# Nanobody substitutions at the interface with an Actinomycetes histidine phosphatase family protein

Target, a histidine phosphatase family protein from Actinomycetes: MPDVIRLVTHAELEEATTNDRQLSVSARLEAVLADGRSVVLLDDRGWSQSGPPGIRRYVTAEQIEATARTVVGPDEPFGGRTWEQMEDDHWGHLAGLLRHRGVDVTGGQLARLPHDVVLGERLRAWLA

Starting nanobody, numbered sequentially along the chain: QVQLQESGGGLVQAGSSLRLACAATGSTFSINRIGWYRQAPGKQRGMVAIIDNEGKLTYADSVKGRFTISRDNAKNTVYLQMNSLKPEDTATYYCHAARRAPDPLFEIEPHYWGQGTQVTVSS

Predicted complex (target, then binder):
């Protein structure tokens, strides 16, 4: 299996729960291999954001990109765990998914890769 | 990290009952709302039933009186009891959780989805 060279998060508008006061976005995290193939690491994430009417006026692409990276990352600590432990567990688990597929990578290596965000067609249209 | 695992789907006859379960693991202490959405082929995913952290229940009109959402906090599990099933209830049912917004001046709530469980109701 080729090496992982970067992470990509695909962010897309969730139309059914987006309205004049609320933005809803799905997030799918993929590892991109050196041969151009992608492996889905997370497809269960997203967020909503509430605000005053006309919420689109208060949201930028840069904010969406930053939020997408955050929500596919580790959750806040619980049960006496530190942020470092949460990070290690999160990236270690995802690296384990890749190793199960024959891709040799550690959680630390994965966490340090370049991480791009791609805005989906519906989300780009919503921002326009 | 929050993970959601659904179970209990299947193929049943119209008029039958099913009970779906969603087990939540990870950072579950901050879940503000948890519940069920469903998606039939070619349709948008829609809300079915939600229970919030205060115990408030919200149902889609199409399932009121037939479906009941409940929670077992000791097991971090949410249930959907589906009675009097109709062919129109055929869909993939997804567990969904939204976490509490950590900043009261900034209303971002992270969401988590299960993988889905299929419910098929034949006439």
């Amino acid at each position: 299996m080729p090496d992982v060279i970067r992470l990509v998060t695909h962010a897309e508008l969730e139309e059914a729960t987006t309205n004049d006061r609320q933005l809803s976005v799905s997030a799918r995290l993929e590892a991109v291999l050196a041969d151009g193939r992608s492996v889905v690491l997370l497809d269960d994430r997203g967020w909503s954001q509430s605000g005053p009417p006309g919420i689109r006026r208060y949201v930028t692409a840069e904010q969406i990109e930053a939020t997408a990276r955050t929500v596919v990352g580790p959750d806040e600590p619980f049960g006496g765990r530190t942020w470092e432990q949460m990070e290690d567990d999160h990236w270690g688990h995802l690296a384990g998914l890749l190793r199960h597929r024959g891709v040799d990578v550690t959680g630390g290596q994965l966490a340090r890769l370049p991480h791009d965000v791609v805005l989906g067609e519906r989300l780009r249209a919503w921002l326009a | 990290q929050v993970q959601l695992q659904e179970s209990g789907g299947g193929l049943v006859q119209a008029g039958s009952s099913l009970r779906l379960a969603c087990a939540a693991t990870g950072s579950t202490f901050s879940i503000n709302r948890i519940g069920w959405y469903r998606q039939a082929p070619g349709k948008q995913r829609g809300m079915v039933a939600i229970i919030d952290n205060e115990g408030k229940l919200t149902y889609a009109d199409s399932v009121k009186g037939r479906f009941t959402i409940s929670r077992d906090n000791a097991k971090n599990t949410v249930y959907l009891q589906m009675n009097s099933l109709k062919p129109e209830d055929t869909a993939t049912y997804y567990c969904h959780a939204a976490r509490r917004a950590p900043d009261p001046l900034f209303e971002i709530e992270p969401h988590y989805w299960g993988q889905g469980t299929q419910v098929t109701v034949s006439s």

All structures and outcomes come from computational prediction rather than measurement, and real binding may differ.

## CDR3 and the target's acidic loop

The first candidate carried R99I in CDR3, where the nanobody's Arg99 formed salt bridges with Asp75 and Glu76 of a target loop. It ranked far lower than the starting design, which remained the running best. No reliable binding pose emerged. Isoleucine cannot pair with carboxylates, so the lost charge pairing probably helped anchor the nanobody.

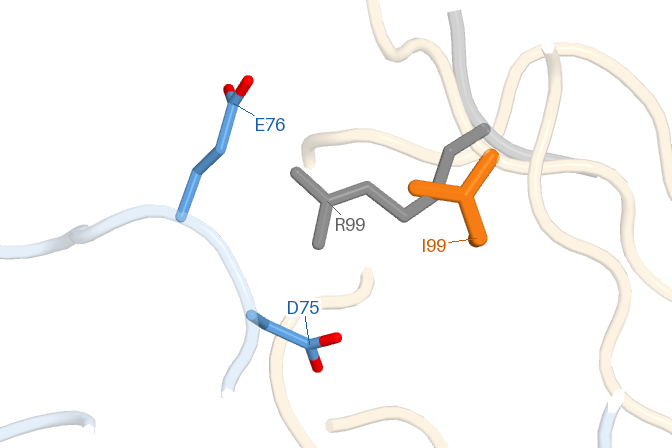
R99I beside target Asp75 and Glu76, with the old side chain in gray, the new one in orange and target residues in blue. In every panel, a dashed line is a polar contact in that particular model; some don't hold up in repeat predictions, and the text doesn't count them.

The next candidate combined G26A, R99Y and H111N. Gly26 in CDR1 only grazed target Phe78, Arg99 held the acidic pair, and His111 in CDR3 lay along the target's Gly46–Ser48 strand, hydrogen bonding at both ends. The combination underperformed in silico. Asn111 kept those bonds, but neither Ala26 nor Tyr99 made lasting contact. The missing salt bridges were a plausible cause, though not an isolated one.

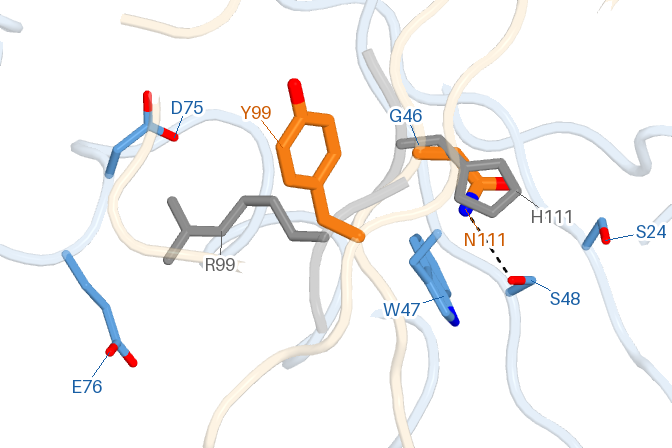
H111N and R99Y with target Gly46, Trp47, Ser48, Asp75 and Glu76.

## The CDR3 strand and its flanks

R33E, E107D and E109K were tested together. Arg33 in CDR1 had no stable target contact, Glu107 skimmed the target's Ser48–Ser50 stretch, and Glu109 shared a backbone hydrogen bond with target Ser48. The ranking was essentially unchanged, and the starting design was kept. All three positions behaved as before. Because the bond at 109 used the main chain, it could presumably survive a charge reversal.

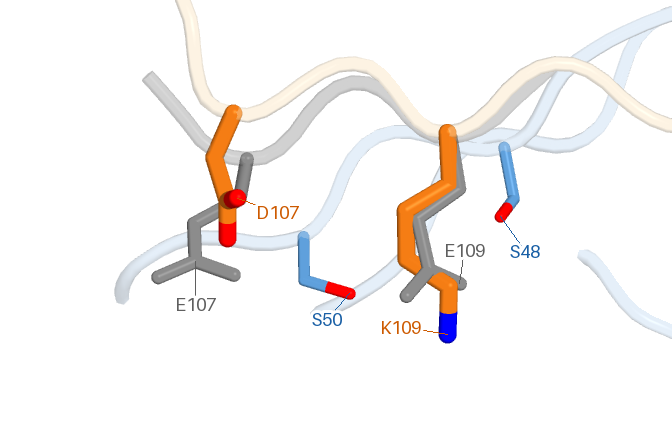
E109K and E107D beside target Ser48 and Ser50.

E107V and E109F placed hydrophobic residues at the same two CDR3 sites, where the glutamates offered little beyond that backbone bond. This candidate ranked about level with the running best and was not retained. Phe109 kept the bond to target Ser48, and Val107 added a backbone bond to target Ser50. Valine suits an extended strand, but the extra bond brought no evident benefit.

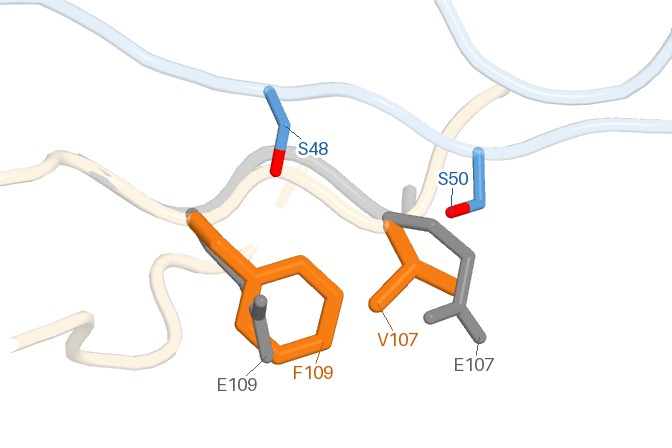
E109F and E107V beside target Ser48 and Ser50.

Another candidate joined S30G, H111L and Y112T. Ser30 in CDR1 brushed target Glu76, His111 lay on the target strand, and Tyr112 rested against target Arg45 and Asp75, hydrogen bonding to the latter. The modelled interface deteriorated sharply, leaving no dependable pose. Leucine lacks histidine's polar atoms and threonine lacks tyrosine's broad ring, so either could have loosened this end of CDR3.

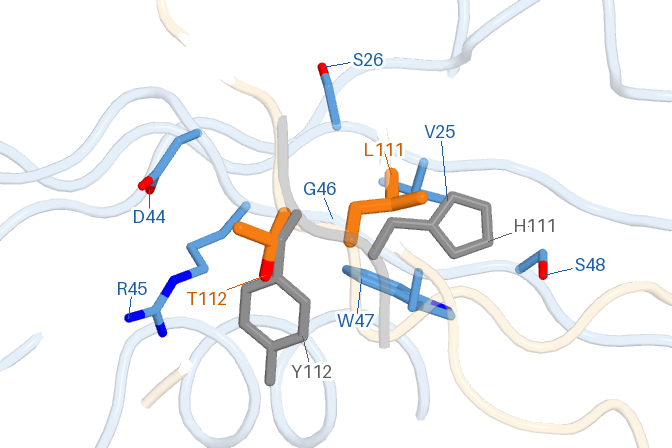
H111L and Y112T, overlaid on the earlier design's pose, near target Asp44 to Ser48.

S27D and I108Q altered CDR1 and CDR3, respectively. Ser27 had hydrogen bonded to the backbone of target Glu76, while Ile108 lay against target Trp47, Gln49 and Thr67. The pair ranked lower. Asp27 touched target Phe78 instead, and Gln108 hydrogen bonded to Gln49 and Thr67 but lost Trp47. The new polar bonds may not have repaid the lost hydrophobic contact, and an aspartate near the acidic loop may also have been unfavorable.

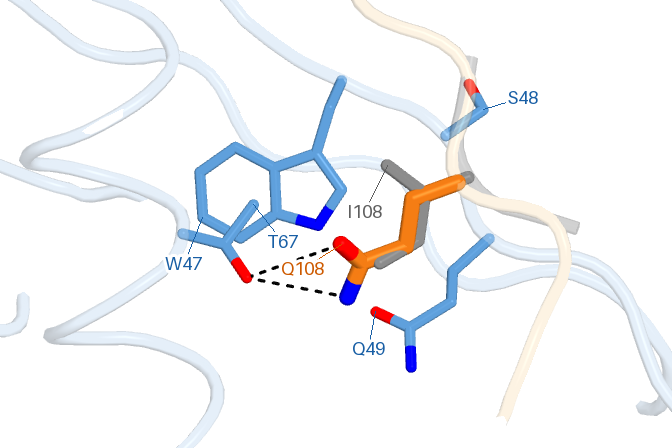
I108Q with target Trp47, Ser48, Gln49 and Thr67.

Y112P alone replaced the tyrosine that contacted target Arg45 and Asp75. It was predicted to weaken binding greatly, and the nanobody could not be placed with confidence. Proline removes the aromatic ring and restricts the main chain, which probably disturbed the backbone bonds from neighboring His111 and Trp113 to target Gly46 and Asp44.

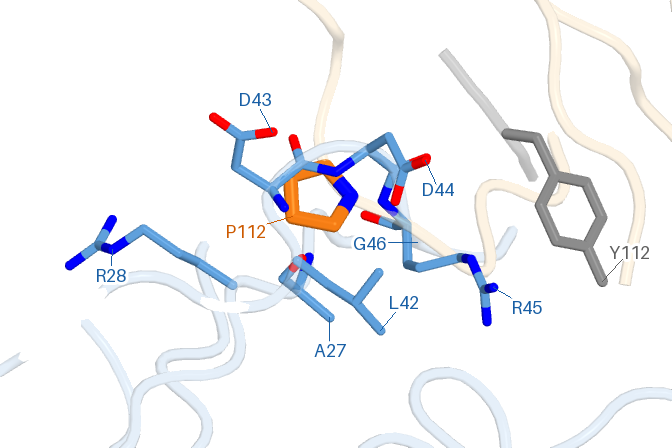
Y112P, overlaid on the earlier design's pose, near target Asp44, Arg45 and Gly46.

I108N, H111S and Y112Q exchanged three CDR3 residues that together covered the target strand from Arg45 to Gln49. The candidate ranked far worse, with no credible pose. Smaller polar side chains would cover less of this surface, although the cost could not be divided among the substitutions.

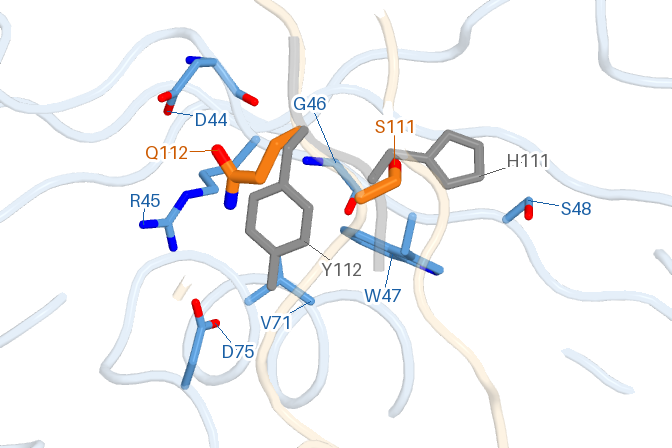
H111S and Y112Q, overlaid on the earlier design's pose, near target Asp44 to Ser48, Val71 and Asp75.

E54D, R99T and E109K came next. Glu54 in CDR2 made no persistent contact, Arg99 paired with the target's acidic loop, and Glu109 bonded to target Ser48 through its backbone. This set underperformed severely in silico and yielded no trustworthy complex. Since E109K had been tolerated earlier, the loss of Arg99 was the likeliest explanation.

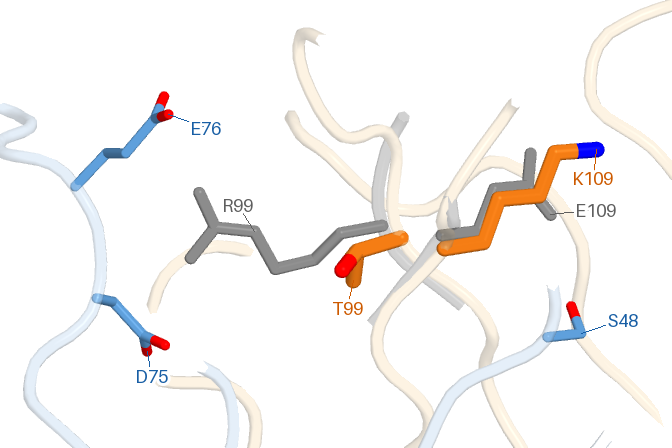
E109K and R99T with target Ser48, Asp75 and Glu76.

R99S, I108N and E109Y changed the arginine at the target's acidic loop, the isoleucine against target Trp47 and the glutamate alongside target Ser48. The candidate ranked much lower, so the starting design remained the running best. Its pose was unresolved. Position 109 had already accepted an aromatic residue, which pointed toward the lost charge at 99, the lost hydrophobic contact at 108, or both.

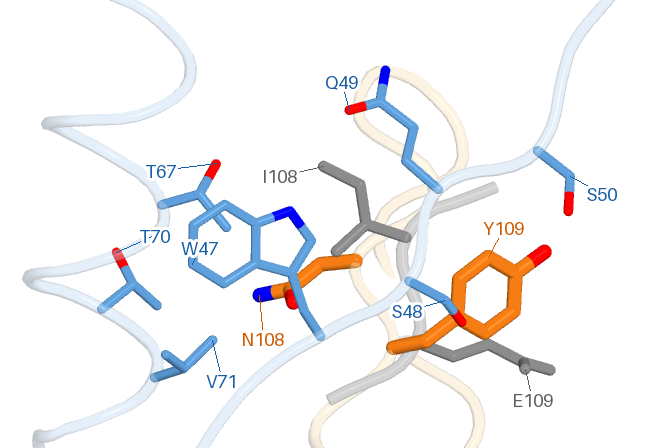
I108N and E109Y, overlaid on the earlier design's pose, near target Trp47 to Ser50, Thr67, Thr70 and Val71.

## CDR3 side chains and CDR1

A101R and Y112F both fell in CDR3. Ala101 had no lasting target contact, whereas Tyr112 touched target Arg45 and hydrogen bonded to target Asp75. The modelled interface improved, and this candidate became the running best. Arg101 reached target Thr70, and Phe112 stayed on Arg45 but lost Asp75, suggesting that the ring mattered more than the hydroxyl. The nanobody's Phe106 also settled against target Ile55, Tyr58 and Val59, while Arg99 lost its bridge to Glu76 and Ile108 left Trp47. Neither substitution could be credited alone.

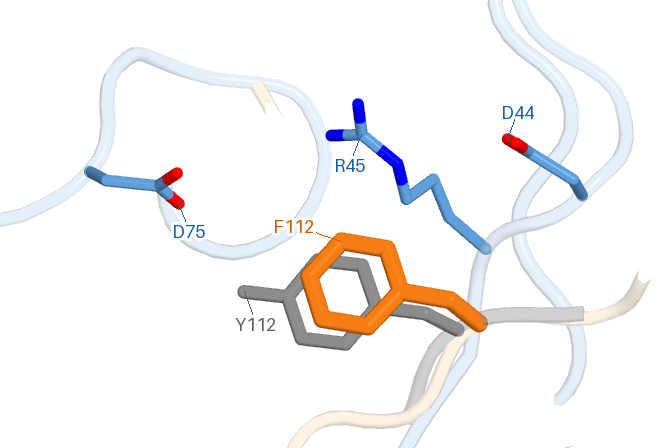
Y112F with target Asp44, Arg45 and Asp75.

F29H, E107V and E109F were then added. In this background, Phe29 in CDR1 touched target Phe78, and Glu107 and Glu109 formed backbone bonds with target Ser50 and Ser48. The candidate outperformed the running best in silico and replaced it. All three contacts persisted, and the nanobody's Ile108 regained target Trp47. These small differences did not clearly explain the gain. E107V and E109F had been neutral earlier, so His29, the changed background or both may have mattered.

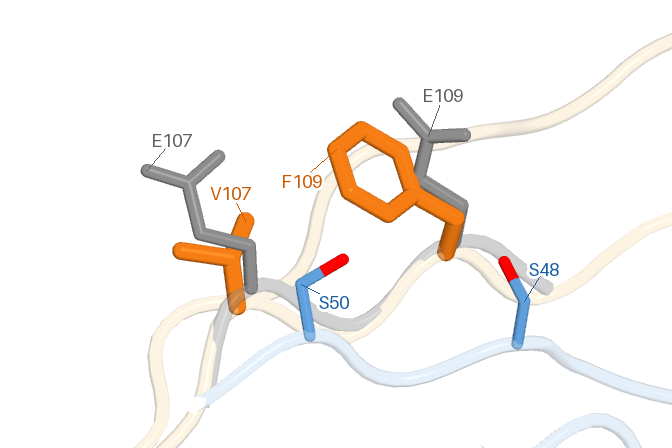
E109F and E107V alongside target Ser48 and Ser50.

S27Q, F106L and F112R affected three separate sites. Ser27 contacted target Asp75 and Phe78, Phe106 covered target Gln49, Ser50, Ile55, Tyr58, Val59 and Gln63, and Phe112 rested on target Arg45. The result ranked worse and was set aside. Gln27 stayed on the acidic loop, but Leu106 retained only Gln49. Arg112 gained a salt bridge to Asp75 while bringing its positive charge close to Arg45. Reduced packing and charge repulsion probably outweighed the new bridge.

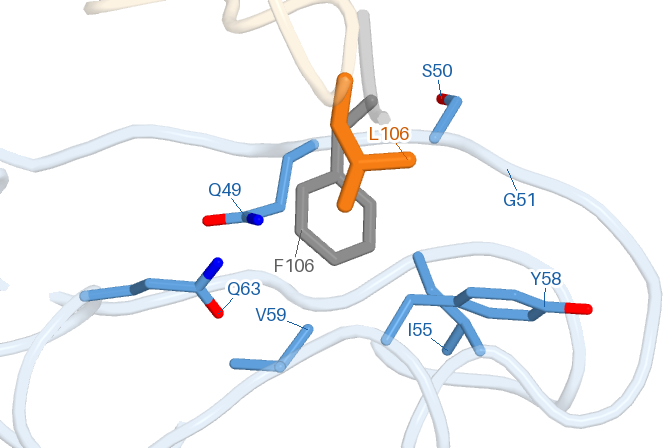
F106L with target Gln49, Ser50, Ile55, Tyr58, Val59 and Gln63.

## The surface between the target's strand and helices

P110F replaced a CDR3 proline whose only contact was Val71 on a target helix. This single substitution was predicted to strengthen binding and was carried forward in the running best. Phe110 kept Val71 and also reached target Trp47 and Thr70, while the nanobody's His111 regained its hydrogen bond to target Ser48. The larger ring likely filled a mostly hydrophobic space between strand and helix that proline had only partly occupied.

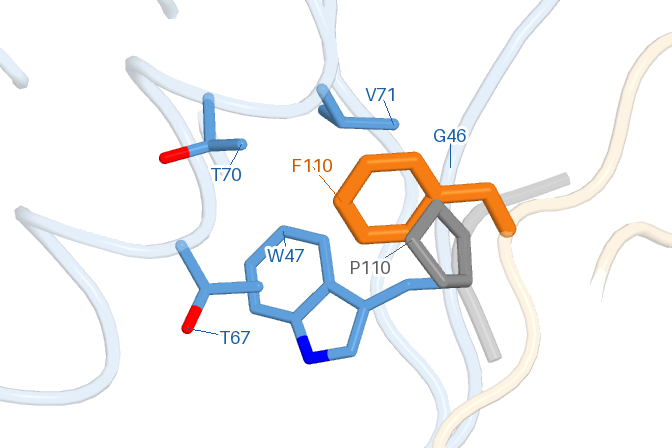
P110F with target Gly46, Trp47, Thr67, Thr70 and Val71.

F106L was paired with H111T. Phe106 had spanned target Gln49, Ser50, Ile55, Tyr58 and Val59, and His111 had packed along target Gly46 to Ser48. The candidate ranked lower and was dropped. Leu106 lost Gln49 and Val59. Thr111 hydrogen bonded to the backbone of Gly46 and Trp47 but gave up the packing and the Ser48 bond. Both smaller side chains apparently covered their sites less fully.

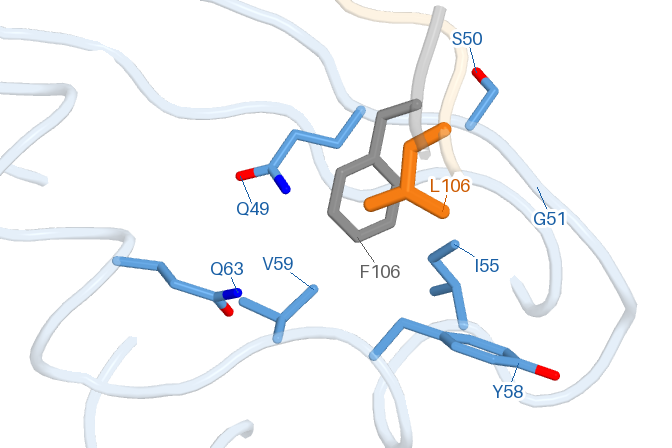
F106L beside target Gln49, Ser50, Ile55, Tyr58 and Val59.

R101L and F110A replaced an arginine that by now formed salt bridges with target Asp75 and Glu76, and the phenylalanine against target Trp47, Thr70 and Val71. The modelled interface deteriorated, and the running best stood. Leu101 touched only Thr70, and Ala110 scarcely reached the target. The lost charge pairing and the vacated hydrophobic space could each have contributed.

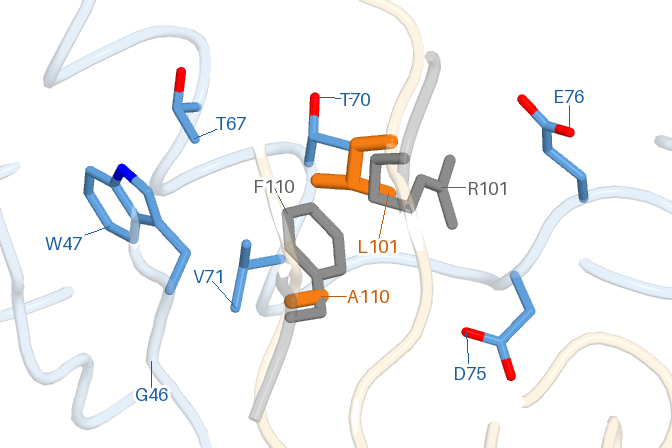
F110A and R101L with target Trp47, Thr70, Val71, Asp75 and Glu76.

I108G and F110N changed the isoleucine on target Gln49 and the phenylalanine between the target's strand and helix. This candidate ranked far worse and was not kept. Gly108 and Asn110 made only glancing contacts, and the nanobody's Arg101 lost its bridge to target Glu76. Removing both hydrophobic side chains probably undermined packing, while glycine may also have made CDR3 more flexible.

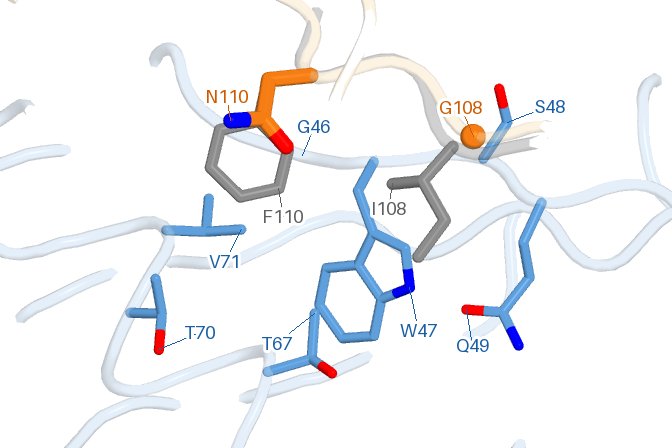
F110N and I108G with target Gly46 to Gln49, Thr67, Thr70 and Val71.

## What the target wants from a binder

The best design overall carried F29H, A101R, E107V, E109F, P110F and Y112F. It ranked far higher than the start, and its interface was predicted with confidence.

Final nanobody: QVQLQESGGGLVQAGSSLRLACAATGSTHSINRIGWYRQAPGKQRGMVAIIDNEGKLTYADSVKGRFTISRDNAKNTVYLQMNSLKPEDTATYYCHAARRRPDPLFVIFFHFWGQGTQVTVSS

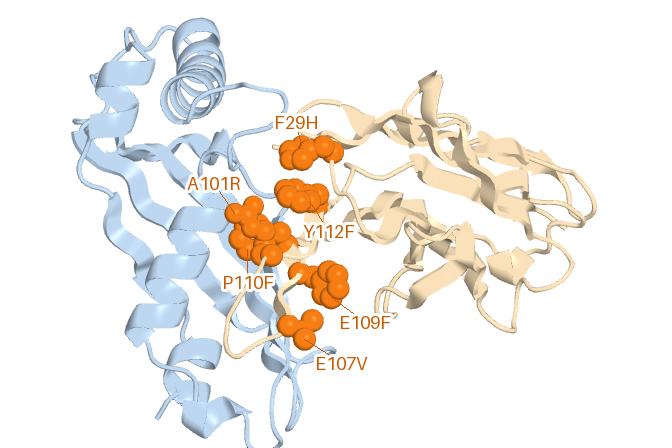
The whole final complex, with the target in pale blue, the nanobody in pale orange and side chains that differ from the start as orange spheres.

The predictions favored a CDR3 running along the target strand, with backbone hydrogen bonds from nanobody positions 107, 109, 111 and 113 to target Ser50, Ser48, Gly46 and Asp44. Side chains at 107 and 109 could vary considerably, whereas histidine at 111 supplied both packing and a hydrogen bond.

Around that strand, the models preferred large hydrophobic side chains on the nanobody: Phe106 against target Ile55, Tyr58 and Val59, Ile108 against Gln49, Phe110 against Trp47, Thr70 and Val71, and an aromatic ring at 112 against Arg45. The target's Asp75 and Glu76 were best met by arginines at nanobody positions 99 and 101. Of these preferences, single substitutions supported Arg99 and Phe110 most directly, while most others rested on combinations.

The predictions argued against removing either arginine, shrinking the side chains at 106, 110 or 111, and placing polar residues or glycine at 108. They also disfavored proline at 112, or a positive charge there beside the target's Arg45.